# Nanobody variants against a UspA domain-containing protein

The starting design is a nanobody (VHH) that lays its CDR3 loop along a beta strand of the target, a UspA domain-containing protein. All structures and effects on binding described here are computed, not measured.

Target sequence: MHYFAGTASVHTTAAICDYLDERATATDTVTVVAVTPPGDPTARRDAQEALNVAPVRLATVGEINTELREDDGEPAEVLLETAAAADVDELVIASVDGISNESAAVGSTAHAVLEAATLPVVVVPGPEL

Starting design: ELQLVESGGGLVQAGGSLTVSCAASGRSFSQISVGWSRQAPGKERELVAGINSDGSTYYADSVKGRFTISRDNAKNTLYLQMNSLKPEDTAMYYCAASHLTFWNYWSLERFNYWGQGTQVTVSG

Here is the predicted structure of the unmutated complex.
């Protein structure tokens, strides 16, 4: 299996890794992608920190890849384009859970992925605050 | 737009040392996986060494213990220090970069950018 995950934070990557640790094995491939605007050094640093979680948490997986995409496009579109080029079996994303009593939602990126995806998508619970 | 330019190749005696460099322009090296490949005349290109954004490294068995890959992020430059050179190390050495920030399964197919190469010739 080739699992493909999108992340924006350390906590999101950790949640995705909790899911994958129970499923991905030494014969599988995991690719984790973060998408940031170009020319934003803070966003780039934060994305790299998020990506760095995956090789550590998924040490038992056969092939681990991480990628940072600097792109002005919508994150969902960039993520789906990247996945299509990689011959992926399953897409893993986090929902964005609100803490307030007025919001408990699938975030805009997750919603857009679910509307446009042509492959199996797993949505894991979003990160804690 | 990432461009890679190698330098530092030349003629060296067997048992000698040489450092080749790769200068990057157009974007930063610091957050991508980069490496060195080589191609001897009449042979297929082979991966020699690589380094991920987190500093973890790969070396082909044929060069392990003799070659050291390193990166200077401030200068946007990749290095390959080659010691105890053998005639079999004679090749065109290519700098390469991937879109990936990390991988544990190094292969030539994952590199997206290549330099034009620098010739290393080991005599004796």
């Amino acid at each position: 299996m080739h699992y493909f995950a999108g992340t924006a934070s350390v906590h999101t990557t950790a949640a995705i890794c909790d899911y994958l640790d129970e499923r991905a094995t030494a014969t599988d491939t995991v690719t984790v992608v973060a998408v940031t605007p170009p020319g934003d050094p803070t966003a780039r640093r934060d994305a790299q920190e998020a990506l760095n979680v995956a090789p550590v948490r998924l040490a038992t997986v056969g092939e681990i890849n991480t990628e940072l995409r600097e792109d002005d496009g919508e994150p969902a579109e960039v993520l789906l384009e990247t996945a299509a080029a990689a011959d992926v079996d399953e897409l893993v994303i986090a929902s964005v859970d609100g803490i307030s009593n007025e919001s408990a939602a699938v975030g805009s990126t997750a919603h857009a992925v679910l509307e446009a995806a042509t492959l199996p998508v797993v949505v894991v619970p979003g990160p804690e605050l | 737009e990432l461009q890679l330019v190698e330098s530092g190749g030349g003629l060296v005696q067997a048992g000698g040392s040489l450092t080749v460099s790769c200068a990057a322009s157009g974007r930063s090296f610091s957050q991508i996986s980069v490496g060195w490949s080589r191609q001897a005349p009449g042979k297929e290109r082979e991966l020699v060494a690589g380094i991920n954004s987190d500093g973890s490294t790969y070396y082909a068995d044929s060069v392990k213990g003799r070659f050291t890959i390193s990166r200077d992020n401030a200068k946007n430059t990749l290095y390959l220090q080659m010691n105890s050179l053998k005639p079999e190390d004679t090749a065109m050495y290519y700098c390469a970069a991937s879109h990936l920030t990390f991988w544990n399964y190094w292969s030539l197919e994952r590199f997206n950018y290549w330099g034009q190469g620098t010739q290393v010739t080991v005599s004796g």

Numbering is sequential along each chain rather than by an antibody scheme. Binder Thr101 and Phe102 form backbone hydrogen bonds with target Thr66, and binder Asn104 does the same with target Ile64. Around them, binder His99 rests against target Glu67, binder Leu100 and Trp103 against target Asn65, and binder Tyr105 against target Glu63, which also forms a salt bridge with binder Arg110. On the target's helices, Pro55 meets binder Phe102 and Arg44 meets binder Gln31 of CDR1. Each trial changes the binder in the template, meaning the best design so far, and is compared with it.

1. Gln31 to Thr, Trp106 to Tyr and Arg110 to Lys together make predicted binding stronger. Thr31 keeps the contact with target Arg44, Lys110 keeps the salt bridge to target Glu63, and neither ring at position 106 touches the target consistently. The contacts do not explain the gain or single out one change. All three pass into the template.

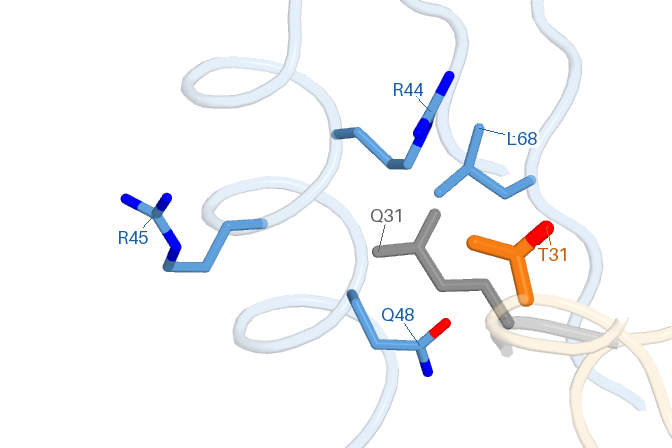
Gln31 to Thr near target Arg44, Arg45, Gln48 and Leu68, with the old side chain gray, the new one orange and target residues blue. Dashes in these pictures mark polar contacts in a single prediction; some don't hold up in repeat predictions, and the text doesn't count them.

2. Phe102 to Lys is predicted to destabilize the complex greatly. Phe102 lies against target Pro55 and Thr66 while its backbone bonds to Thr66, but with lysine the binder cannot be placed reliably. A flexible, charged side chain is probably a poor substitute for a ring beside the nonpolar proline.

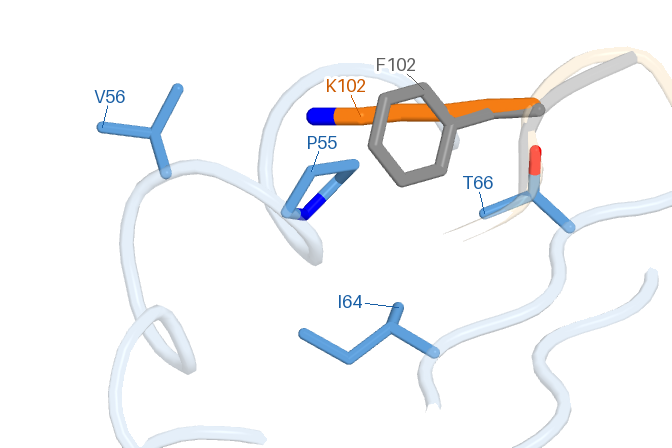
Phe102 to Lys, laid onto the template's pose, with target Pro55, Val56, Ile64 and Thr66.

3. Leu100 to Phe, Phe102 to Leu and Asn104 to Gln give a far poorer predicted binder. The original residues span the site, touching target Pro55 and the strand from Glu63 to Thr66, and the variant has no dependable binding mode. Reshaping three side chains may spoil the fit along the strand, though their shares cannot be separated here.

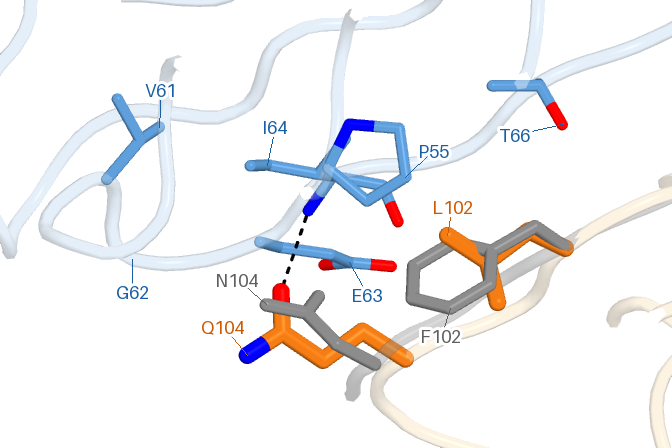
Asn104 to Gln and Phe102 to Leu, with target Pro55, Val61 through Ile64, and Thr66.

4. For Thr31 to Ser, His99 to Arg and Thr101 to Asn, the predicted effect is strongly negative. In the template, Thr31 touches target Arg44, His99 hydrogen-bonds to target Glu67, and Thr101 bonds to target Thr66 through both backbone and side chain. The variant's placement is uncertain. Arginine might seem a natural partner for the glutamate, but any such attraction fails to rescue this combination.

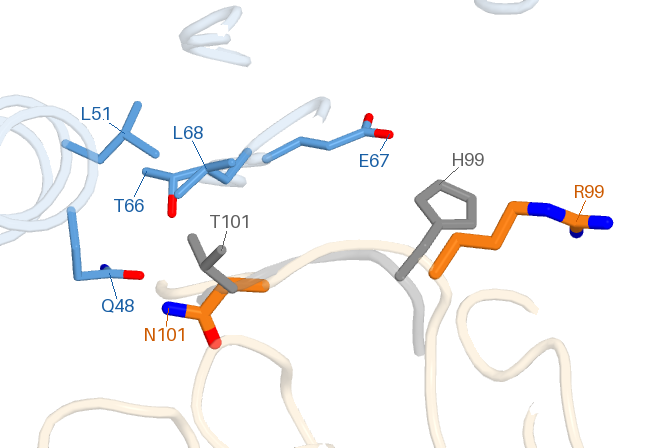
Thr101 to Asn and His99 to Arg, laid onto the template's pose, with target Gln48, Leu51 and Thr66 through Leu68.

5. Thr101 to Asn, Trp103 to Asn and Asn104 to Ser are predicted to diminish binding sharply. Thr101 and Asn104 tie the loop to target Thr66 and Ile64, while Trp103 only brushes target Ile64 and Asn65. No convincing complex emerges for the variant. All three replacements can form hydrogen bonds, which suggests that polarity alone is not enough.

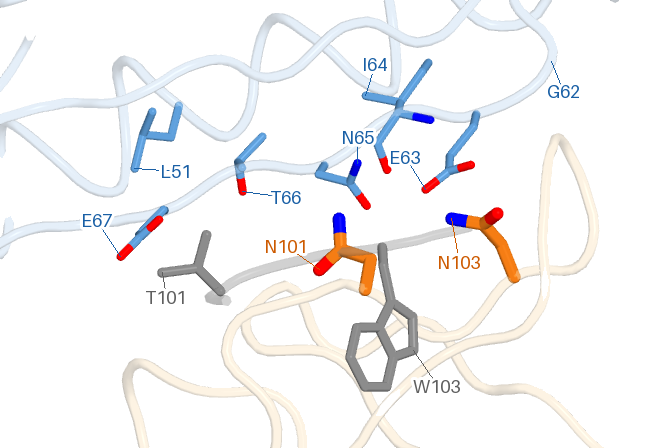
Thr101 to Asn and Trp103 to Asn, laid onto the template's pose, with target Leu51 and Gly62 through Glu67.

6. With Trp103 to Asn alone, predicted binding is much weaker. The binder no longer settles into a clear position, a larger effect than tryptophan's faint contacts with target Ile64 and Asn65 can explain. Asparagine may be too short to fill the space or support the loop's shape.

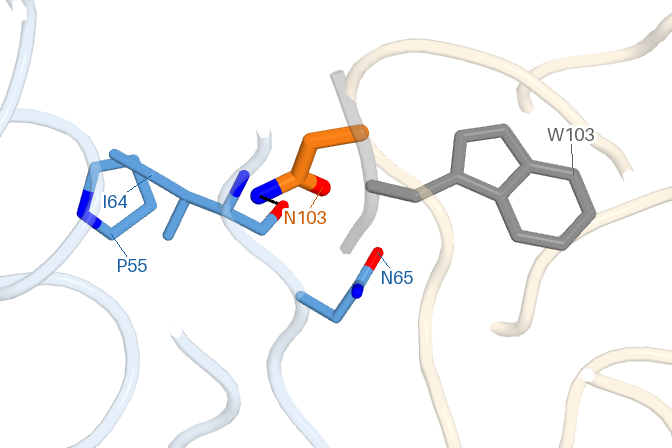
Trp103 to Asn, with target Pro55, Ile64 and Asn65.

7. Trp103 to His is predicted to boost binding. Where tryptophan grazes the strand, histidine nestles against target Pro55, Ile64, Asn65 and Thr66, pairs its backbone with Ile64 and hydrogen-bonds to Thr66. The binder shifts, so that Phe102 meets target Asn65 and Asn104 bonds to the backbone of target Val61. In exchange, Thr31 loses its packing against target Arg44 and Thr101 its side-chain bonds to target Thr66. A compact polar ring seems to suit this partly polar spot, and His103 joins the template.

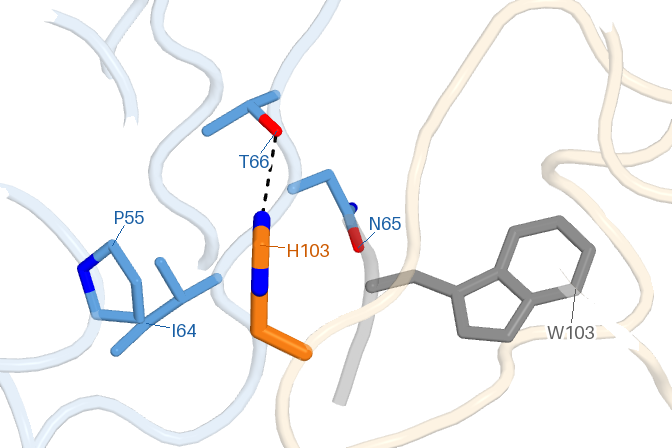
Trp103 to His, with target Pro55, Ile64, Asn65 and Thr66.

8. His103 to Gln yields a poorer predicted binder. Glutamine preserves the hydrogen bonds to target Ile64 and Thr66 and the contact with target Pro55, but neither it nor binder Phe102 now rests on target Asn65. The flat ring therefore appears to contribute packing that a flexible amide does not reproduce.

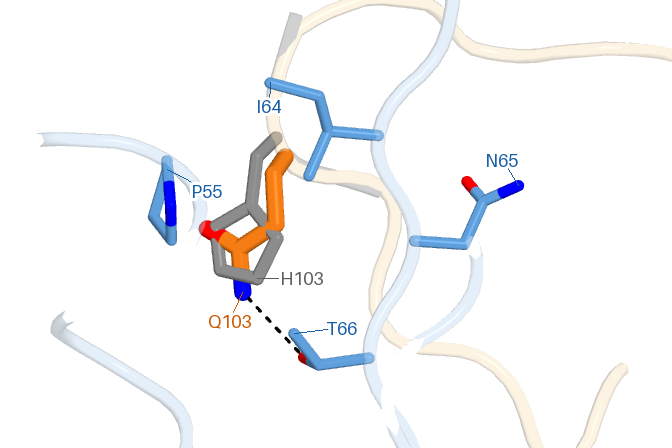
His103 to Gln, with target Pro55, Ile64, Asn65 and Thr66.

9. Asn104 to Gln has a negative predicted effect. Asparagine bonds to the backbone of target Val61 and Ile64 and lies against Glu63 and Ile64. Glutamine bonds to the backbone of target Ala59 instead and retains only the Ile64 packing. Its extra methylene probably carries the amide past the better partners.

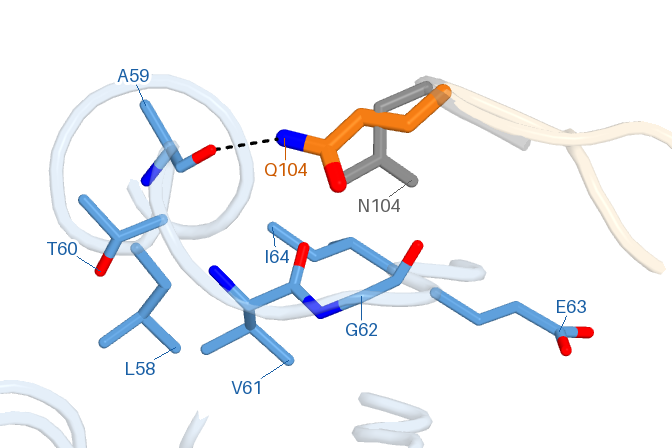
Asn104 to Gln, with target Leu58 through Ile64.

10. Phe102 to His is predicted to destabilize the complex. Position 102 trades target Asn65 for Pro55 and backbone bonds to Thr66, and the shifted binder regains the earlier contacts of Thr31 and Thr101. However, binder His103 loses its packing against target Pro55 and Ile64, along with its backbone bond to Ile64. The seating of His103 seems to be worth more than the recovered contacts.

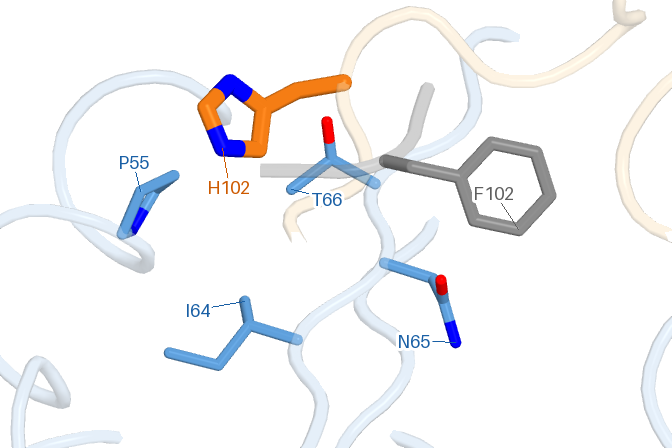
Phe102 to His, with target Pro55, Ile64, Asn65 and Thr66.

11. After Leu100 to Tyr, Asn104 to Tyr and Ser107 to Arg, predicted binding is far weaker. In the template, Leu100 rests on target Asn65, Asn104 bonds to the target backbone, and Ser107 just reaches target Glu63. The variant gives no trustworthy arrangement to inspect. Every replacement is larger, so crowding is plausible, as is the loss of the Asn104 amide.

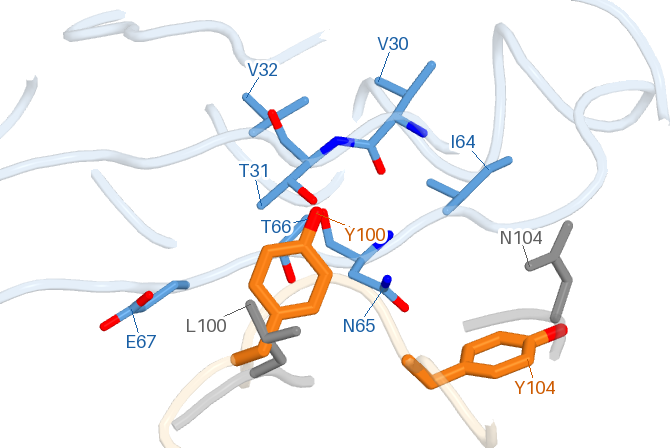
Asn104 to Tyr and Leu100 to Tyr, laid onto the template's pose, with target Val30 through Val32 and Ile64 through Glu67.

12. Asn104 to Arg, Lys110 to Ser and Phe111 to Tyr are predicted to diminish binding greatly. Arg104 reaches the backbone of target Pro55, Leu58 and Val61, Ser110 gives up lysine's light contacts, and position 111 remains without a lasting partner. The binder moves and gains contacts through Arg27, Thr31 and Thr101. Yet Phe102 leaves target Asn65, and His103 loses target Pro55 and its backbone bond to Ile64. New hydrogen bonds apparently do not make up for unseating the loop's center, though no single change can be blamed.

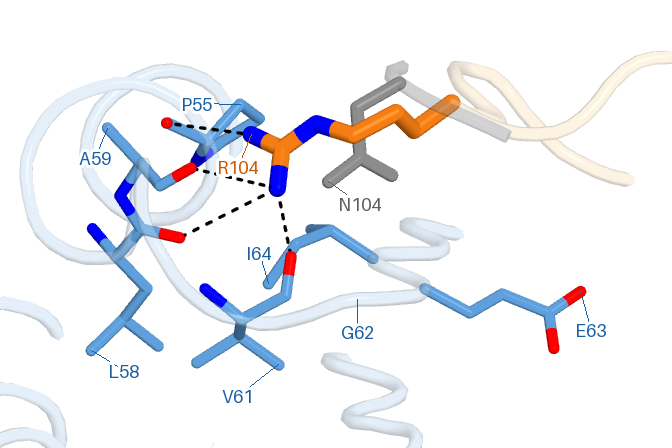
Asn104 to Arg, with target Pro55, Leu58, Ala59 and Val61 through Ile64.

13. Lys110 to Arg is predicted to stabilize the complex. In the current template, lysine only skims target His2, Thr29, Glu63 and Asn65. Arginine, the starting residue, forms a salt bridge with Glu63 and a hydrogen bond to Thr29, probably because its broad guanidinium group can reach both. Arg110 is carried forward.

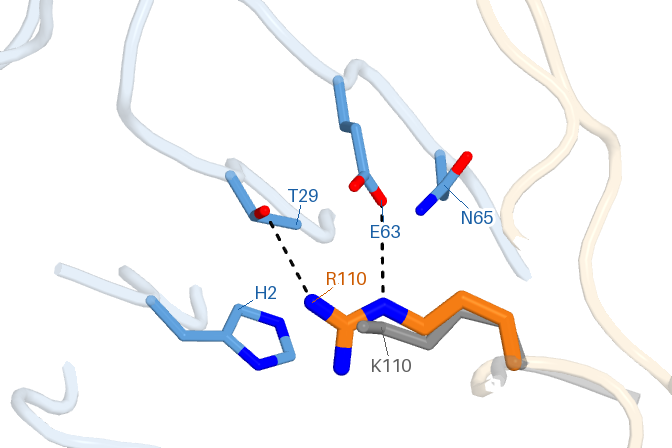
Lys110 to Arg, with target His2, Thr29, Glu63 and Asn65.

14. Thr31 to Gln makes predicted binding weaker. Both residues make only glancing contact with target Arg44. Elsewhere, binder Glu109 no longer sits close to the like charge of target Glu63, which should help if anything. The contacts leave this result unexplained, and the template keeps Thr31.

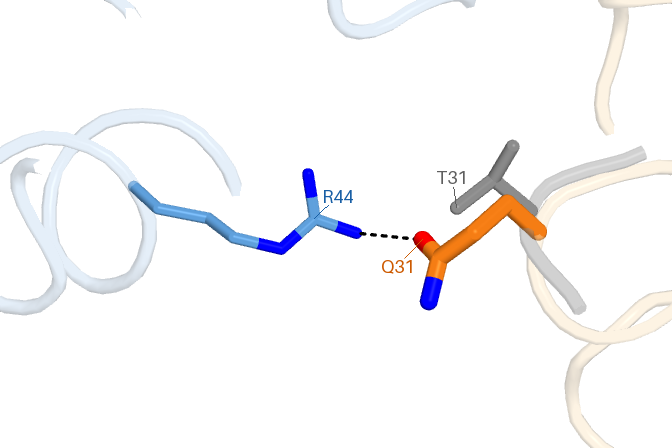
Thr31 to Gln, with target Arg44.

15. Thr101 to Asn produces a much poorer predicted binder. The backbone bond to target Thr66 survives, while binder Arg110 loses its bond to target Thr29 and binder Glu109 is no longer near target Glu63. These differences hardly account for so large a drop. One possibility is that beta-branched threonine holds the loop in the extended shape needed for strand pairing.

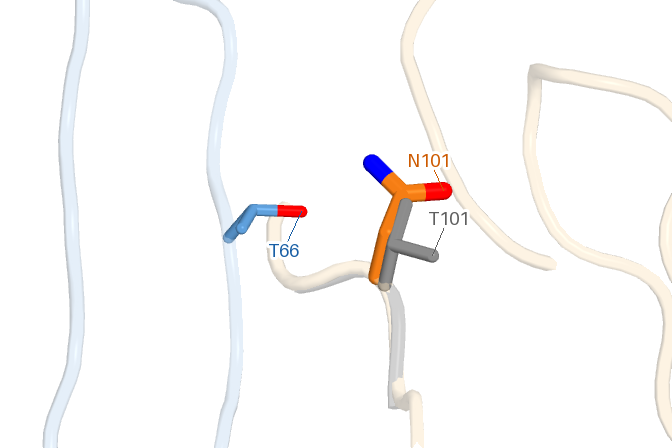
Thr101 to Asn, with target Thr66.

The best design is the template from trial 13, which differs from the start by Gln31 to Thr, Trp103 to His and Trp106 to Tyr. Its predicted binding is far stronger than that of the start, and its interface is modelled with moderate confidence.

Final design: ELQLVESGGGLVQAGGSLTVSCAASGRSFSTISVGWSRQAPGKERELVAGINSDGSTYYADSVKGRFTISRDNAKNTLYLQMNSLKPEDTAMYYCAASHLTFHNYYSLERFNYWGQGTQVTVSG

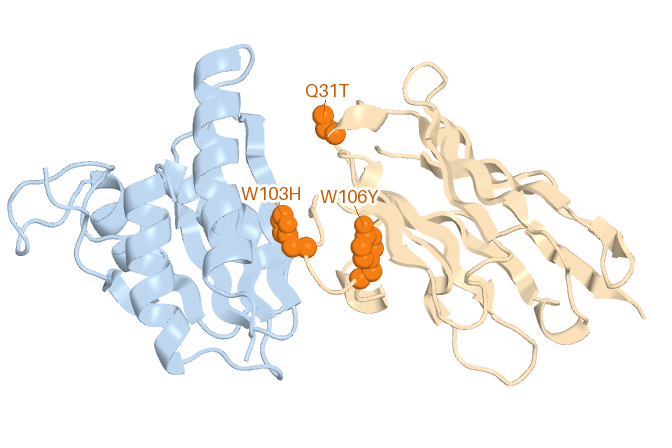
The whole final complex, with the target pale blue, the binder pale orange and the side chains that differ from the start as orange spheres.

The predictions favor a CDR3 that pairs with the target strand from Glu63 to Glu67, with binder positions 101 to 104 carrying the interface. They prefer beta-branched Thr at 101, the nonpolar ring of Phe at 102, the compact polar ring of His at 103, and the short amide of Asn at 104 to bond with the target backbone. At binder position 110, Arg is favored over Lys and links target Glu63 and Thr29. At binder position 31, Thr is favored over Gln for no evident structural reason. The binder's His99, Leu100 and Tyr105 supply flanking contacts, but their individual value is untested, as is that of Tyr106.

The predictions argue most strongly against Asn at binder positions 101 or 103 and Lys at 102, and also against His at 102 and Gln at 103 or 104. Every combination of changes that reaches into positions 101 to 104 is predicted to bind far more weakly. They favor keeping binder His103 seated between target Pro55 and the strand over adding contacts elsewhere at its expense.